A leucine lies in the middle of a patch of beta strands, a greasy spot with aspartate, glutamate and arginine for neighbours. It belongs to our target, the ribosome hibernation promoting factor from Planctomycetota, and the binder facing it is an antibody Fv. Every structure and outcome here is a model's prediction, with no lab measurement behind it.

Target sequence: MQFNISARHMDLTPAIEEYARRKGEKLLRHFDRIQQVDILIDKQKNGYKVEILTDVEHHQPFVASMTEHDLYACIDLTIDKSIRQLSDHKSRLRDNKHSHTSGSHPHEAA

Starting antibody: VH: EVQLVESGPALVKPTQTLTLTCSFSGFSLNNLLLGISWIRQPPGKALEWLALILFLVTFDYITYSSSLKTRLTISKDTSKSQVVLTMTNMDPVDTATYYCARGDRRGRGLRNAFDLWGRGTLVTVSS VL: QPVLTQPPSASGTPGQRVTISCSGSSSDFRLQNVSWYQQVPGTAPKLLIYGGSNRLSGVPDRFSGSKSATSASLAISGLQSEDEADYYCAANLKSNPFAAVFGGGTKLTVL

Here is the predicted structure of the unmutated complex.
């Protein structure tokens, strides 16, 4: 799995990069076929925007976004949203496996 | 059809500012996870990536070639379905064919590849 | 500046297999995500391979990509005269994951 962490309108310090990477690695606890995670941070005048793109096999990337005044809170909340997206996707794959269609494969969810 | 078309060709004098537009159809600037890059190629030489604008939900992510970043600005004009590149202080060594290219990460797993290219436009810098 | 190195030229006869290498000047390159482009002179580049080894739809299966710990390569089997073109690899950097770097290009001649 590949991690990319980038920021706009601010410097990405080693501390911020390590925090975001550690939190992003938690996504693997919820889905094991993740190919790439991009964590993109934009500093605003009075806060931060964070978007997380999670690329999984045979599916459009999942997109989670948050706007918060505190960067670390923004990262945490966006990660939690990504976790919910992956957990829901995992549940859909299990449901399709138990349907009358035997050769299940990932299929698209918005 | 999905298309990218660069403005031009252009003739500029040394020190002038170049402005190029990339017009596109068959997809929208409001589509998530699309990126538009500018890439140039001097006559008989290799491709050189210049800049990216990546369309996200709540903001656009922008990055530049480290060697050229002080001369480059990339932006979008949603009302015209265009991406604009500005390059300041042009020099004869900047003479090249300039391409806009799409990186489409939606549902294809293209991982920052350039799956669609414009035809290119020649920019000549001479006195 | 980070550099991707390709051989400046390659050649083969029809039916042969040709391999074009792509290597980075530093460990900052993400070589597992290498993409490959074909450029016929006078035209824009076209994507052949992405993600190191995935063939774009419509690209003949005689084109294949591979990667190792220190390099990536494009292989063309069953070489045909229309394969005569310039070939470029591209990779992203770990330090700037959305920045692309192109290799110097390889001129392929079909003899």
């Amino acid at each position: 799995m590949q991690f990319n962490i980038s920021a706009r309108h601010m410097d990405l310090t080693p501390a911020i990069e390590e925090y975001a990477r550690r939190k992003g690695e938690k996504l693997l606890r919820h889905f094991d076929r993740i190919q790439q995670v991009d964590i993109l941070i934009d500093k605003q005048k009075n806060g931060y925007k964070v978007e997380i793109l999670t690329d999984v096999e045979h599916h459009q990337p999942f997109v989670a976004s948050m706007t918060e005044h505190d960067l670390y809170a923004c990262i945490d909340l966006t990660i939690d949203k990504s976790i919910r997206q992956l957990s829901d996707h995992k549940s859909r794959l299990r449901d399709n496996k138990h349907s009358h269609t035997s050769g299940s494969h990932p299929h698209e969810a918005a | 059809e999905v298309q990218l078309v660069e403005s031009g060709p252009a003739l500029v004098k040394p020190t002038q500012t170049l402005t190029l537009t990339c017009s596109f159809s068959g997809f929208s600037l409001n589509n998530l996870l699309l990126g538009i890059s500018w890439i140039r190629q001097p006559p008989g030489k290799a491709l050189e990536w210049l800049a990216l604008i990546l369309f996200l939900v709540t903001f656009d992510y922008i990055t530049y070639s480290s060697s050229l970043k002080t001369r480059l600005t990339i932006s979008k004009d949603t009302s015209k379905s265009q991406v604009v590149l500005t390059m300041t202080n042009m020099d004869p060594v900047d003479t090249a064919t300039y391409y806009c290219a799409r990186g489409d990460r939606r549902g294809r797993g293209l991982r920052n590849a350039f799956d669609l290219w414009g035809r290119g436009t020649l920019v000549t810098v001479s006195s | 500046q980070p550099v991707l190195t390709q051989p400046p030229s390659a050649s083969g006869t029809p039916g042969q297999r040709v391999t074009i290498s792509c290597s980075g000047s530093s460990s900052d390159f993400r070589l597992q995500n290498v993409s490959w482009y074909q450029q016929v002179p006078g035209t824009a580049p076209k994507l052949l391979i992405y993600g190191g080894s995935n063939r774009l739809s419509g690209v003949p299966d005689r084109f294949s990509g591979s990667k190792s710990a220190t390099s990536a390569s494009l292989a063309i089997s069953g070489l045909q005269s229309e394969d005569e073109a310039d070939y470029y690899c591209a990779a992203n950097l770990k330090s700037n994951p959305f920045a692309a770097v192109f290799g110097g290009g390889t001129k392929l001649t079909v003899l």

HC and LC mark the antibody's heavy and light chains, each numbered sequentially, and residues without a prefix are the target's. The leucine is L40. In the starting model, the HC CDR-H2 loop covers it and reaches R8, K49 and E51. CDR-H3 arginines pair with D38 and D55, while the light chain meets Q2 and N4 and also touches L40. Each trial mutates the baseline, meaning the best design so far.

Trial 1 combines HC V57I, HC T58S and LC L93D. Set against the baseline, the variant is predicted to be a far weaker binder. HC V57 rests against E51 and hydrogen bonds to it through the backbone. HC T58 makes backbone bonds to K49 and E51, plus side-chain contacts with both, while LC L93 has no lasting contact. The variant cannot be placed on the target with confidence, so its new contacts are unknown.

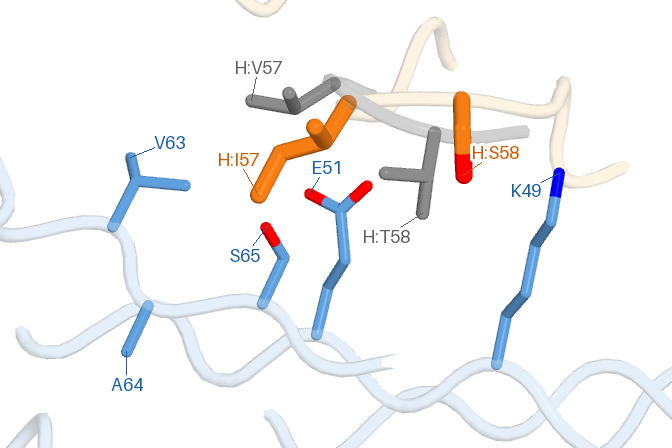
HC V57I and T58S overlaid on the baseline pose near K49, E51 and V63, with old side chains gray, new ones orange and target residues blue. Only one of the repeated predictions is pictured each time, with dashes for its possible hydrogen bonds; a bond that most other predictions lack is treated as absent in the text.

Trial 2 brings HC Y61H, R106H and G107D. The computed call is that binding is sharply down, with no reliable pose. HC Y61 lies across S6, R8 and L40, and a smaller, more polar histidine may cover them less well. HC R106 only grazes Q60 and P61, and HC G107 has no regular partner, but mutating them shifts charge and could reshape CDR-H3.

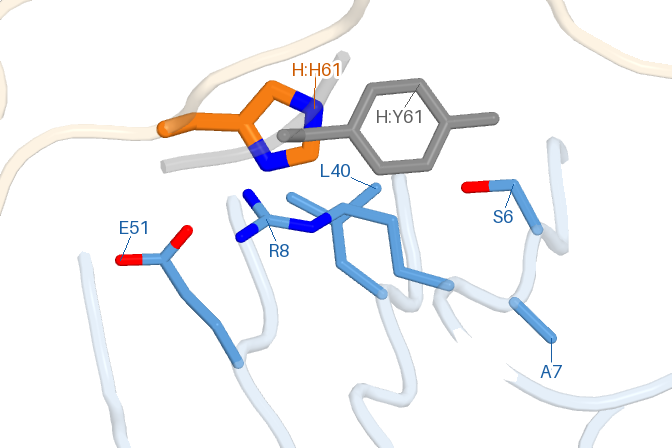
HC Y61H near S6, R8 and L40.

Trial 3 takes just HC V57I and T58S. The variant is expected to fall far short of the baseline in binding, and its placement is again uncertain. The loss therefore does not need LC L93D. Isoleucine adds a carbon and serine removes one, and even such small changes may disturb the backbone bonds to K49 and E51.

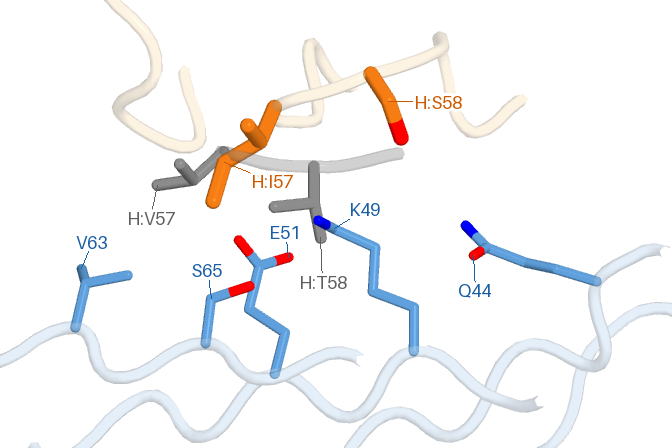
HC V57I and T58S near K49, E51 and V63.

Trial 4 pairs HC T58N with LC F98V. The variant is modelled as a much weaker binder than the baseline, without a dependable pose. Asparagine, like serine, lacks the branched shape of the threonine beside K49 and E51. LC F98 leans on D38 and L40, which a short valine may struggle to reach. Either mutation could be responsible.

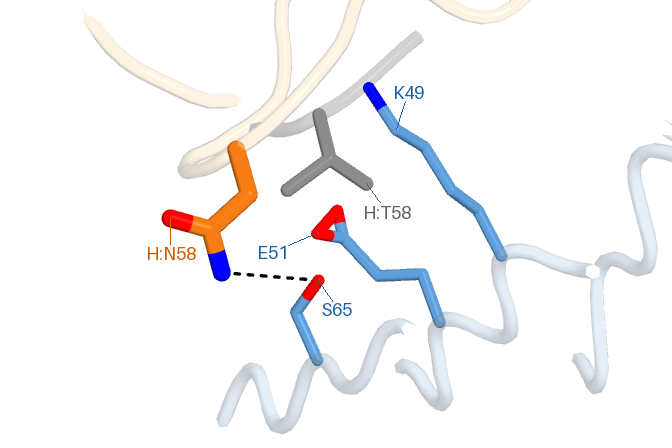
HC T58N near K49, E51 and S65.

Trial 5 tests HC D60Q and Y61N. Predicted binding drops steeply, and no convincing complex emerges. HC D60 bonds to R8 through its backbone, and glutamine removes a negative charge near that arginine. Asparagine takes away the ring covering S6, R8 and L40, so both mutations plausibly loosen the same edge of the site.

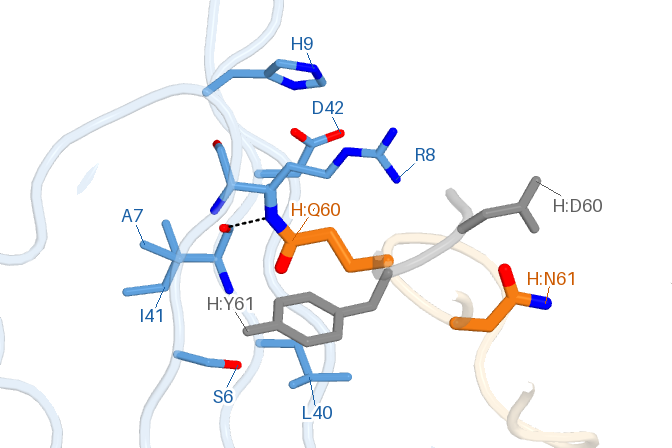
HC D60Q and Y61N near S6, R8 and L40.

Trial 6 makes HC L56I and D60S. We should expect binding far below the baseline's, and the model settles on no clear pose. HC L56 nestles among L40, E51 and L53. Isoleucine is just as greasy but branches closer to the backbone, which may spoil that fit. Serine again removes the acid near R8, and the two effects cannot be separated.

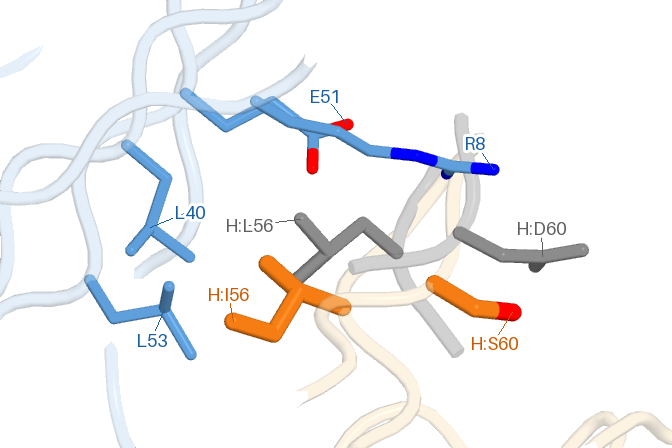
HC L56I and D60S near R8, L40, E51 and L53.

Trial 7 combines HC R108P, LC R30Y and LC L93D. Compared with the baseline, the variant is predicted to be a stronger binder. HC R108 has no steady partner, and the proline replacing it just brushes D55, H58 and H59. LC Y30 keeps the arginine's contact with Q2 but gives up its hydrogen bonds to N4 and the F3 backbone. Position 93 of the LC makes no stable contact before or after.

These contacts do not explain the gain, though proline may help by stiffening CDR-H3. All three mutations enter the baseline.

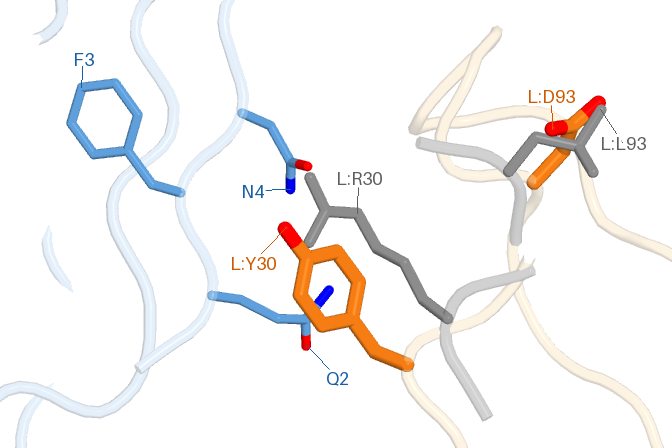
LC R30Y and L93D, with Q2, F3 and N4 of the target.

Trial 8 introduces HC L56A, HC Y61P and LC N33D. The prediction has binding well down, by a wide margin, and leaves the pose unresolved. Alanine and proline both strip away side-chain bulk that covers L40, and proline also constrains the backbone. LC N33 hydrogen bonds to Q2, and aspartate turns that neutral partner into a charged one.

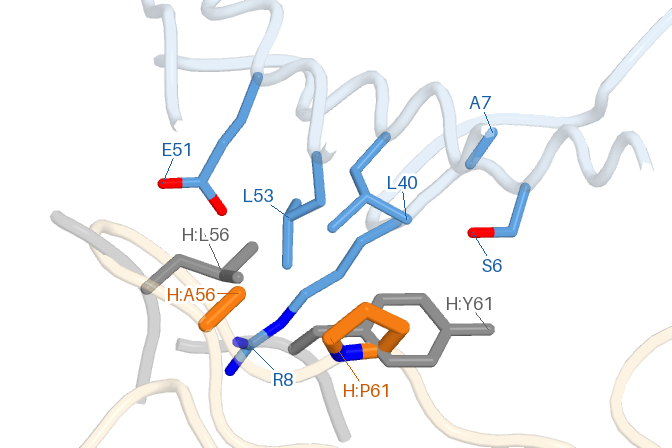
HC L56A and Y61P near R8, L40, E51 and L53.

Trial 9 tries HC L33F, L56R and Y61E. The variant is expected to trail the baseline badly in binding, with no trustworthy placement. HC L33 touches L53 and V63, where phenylalanine may be too bulky. Arginine near E51 and glutamate near R8 look complementary on paper, but both would put charge against L40, a possible reason the idea does not pay off.

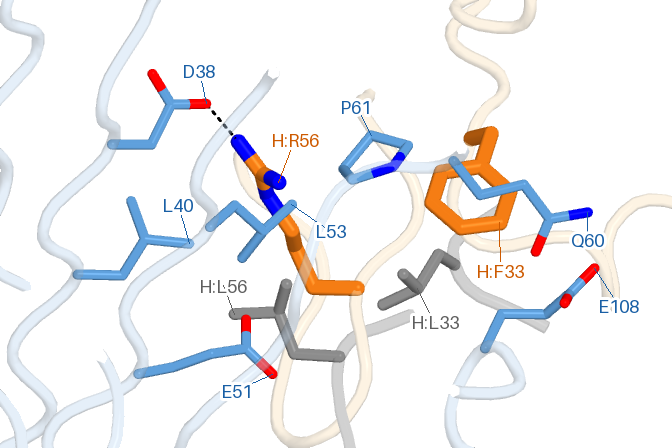
HC L33F and L56R, with L40, E51, L53 and P61 of the target.

Trial 10 pairs HC R111Q with LC F98Y. The model rates this variant a stronger binder than the baseline. In that baseline, HC R111 forms a salt bridge with D38 and touches L53, whereas the glutamine sits against Q36 and hydrogen bonds to it. LC F98 contacts S6, D38 and L40. Tyrosine lets go of S6, stays on L40 and hydrogen bonds to D38.

Nearby, HC R105 picks up L53 and a salt bridge with D55, and the HC V57 side chain trades E51 for V63. The gain may come from this better sharing of polar partners, though neither mutation is tested alone. Both are carried forward.

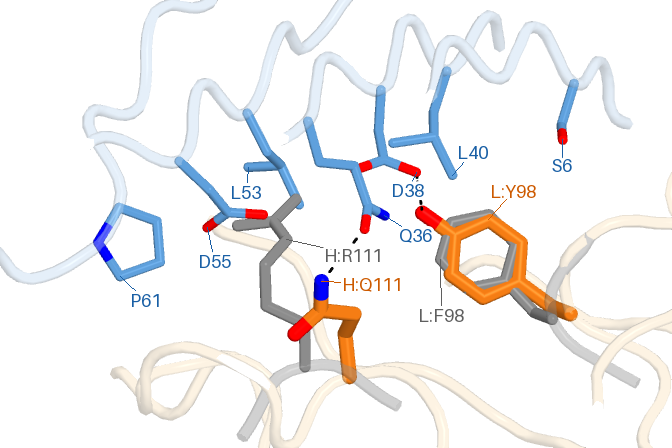
HC R111Q and LC F98Y near Q36, D38, L40 and D55.

Trial 11 makes HC V57I and the reversion HC Q111R. Binding is computed to be heavily down, and the pose becomes uncertain. HC V57 now sits against V63 while keeping its backbone bond to E51, and the reversion removes the glutamine that pairs with Q36. Earlier baselines dock with that arginine in place, which casts more suspicion on the isoleucine.

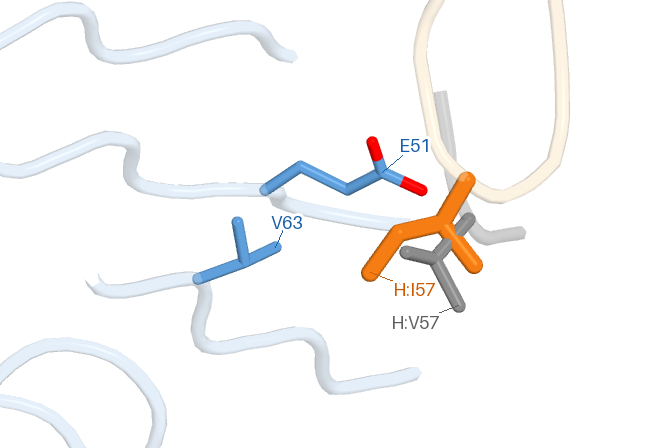
HC V57I near E51 and V63.

Trial 12 combines HC V57I, HC T58S and LC Y30G. The variant is expected to bind far less well than the baseline, and it finds no convincing position. The HC pair again alters the stretch bonded to K49 and E51, while glycine removes the LC ring resting on Q2.

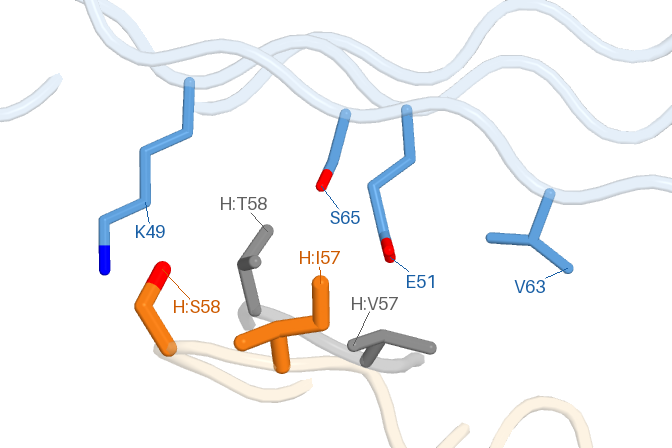
HC V57I and T58S overlaid on the baseline pose near K49, E51 and V63.

Trial 13 applies HC V57I and T58S alone to the current baseline. This too is predicted to be a far weaker binder, with no firm pose. Keeping LC Y30 does not rescue the pair, and neither do the mutations adopted since trial 3. The backbone bonds to K49 and E51 may depend on precise side-chain shapes here.

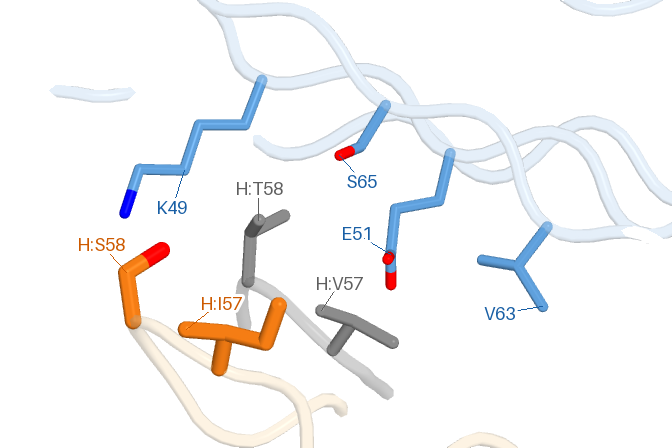
HC V57I and T58S laid over the baseline pose, with K49, E51, V63 and S65.

Trial 14 pairs HC V57I with LC N33Y. The modelled verdict is a large fall in binding, without a credible complex. Tyrosine replaces the small amide bonded to Q2 with a bulky ring, and isoleucine may crowd V63. Every variant carrying HC V57I fares badly, although the mutation never appears by itself.

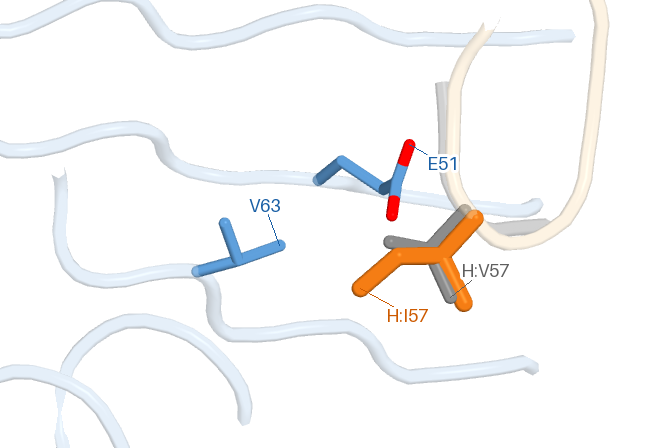
HC V57I overlaid on the baseline pose near E51 and V63.

The best design is the one from trial 10, carrying HC R108P and R111Q with LC R30Y, L93D and F98Y. It has a confidently modelled interface and is predicted to bind far better than the start.

Final antibody: VH: EVQLVESGPALVKPTQTLTLTCSFSGFSLNNLLLGISWIRQPPGKALEWLALILFLVTFDYITYSSSLKTRLTISKDTSKSQVVLTMTNMDPVDTATYYCARGDRRGPGLQNAFDLWGRGTLVTVSS VL: QPVLTQPPSASGTPGQRVTISCSGSSSDFYLQNVSWYQQVPGTAPKLLIYGGSNRLSGVPDRFSGSKSATSASLAISGLQSEDEADYYCAANDKSNPYAAVFGGGTKLTVL

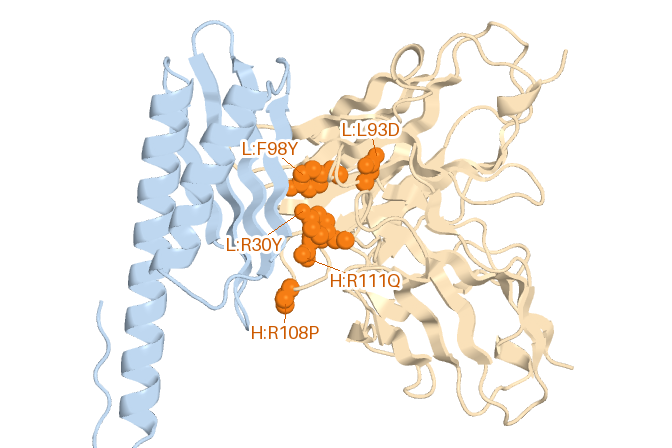
The final complex, with the target pale blue, the antibody pale orange and the mutated side chains as orange spheres.

So what does this target want? The predictions favor hydrophobic cover for L40, supplied by HC L56, F59 and Y61 and LC Y98. HC F59 also spans I41, D42, K49 and E51. Compact, branched HC V57 and T58 hold backbone bonds to the K49 and E51 strand, while HC D60, Y61 and I62 gather around R8.

Around that core, they favor well-matched polar partners: arginine at HC 105 for D38 and D55, glutamine at HC 111 for Q36, and a tyrosine hydroxyl at LC 98 for D38. At the edge, LC Y30 and N33 meet Q2, and LC P97 rests on N4.

They argue against shrinking or charging the side chains over L40, and against even conservative swaps in HC 56 to 61. Every variant touching that stretch loses its predicted pose, though always with several mutations at once. The room for improvement appears to lie in CDR-H3 and the light chain, with CDR-H2 left intact.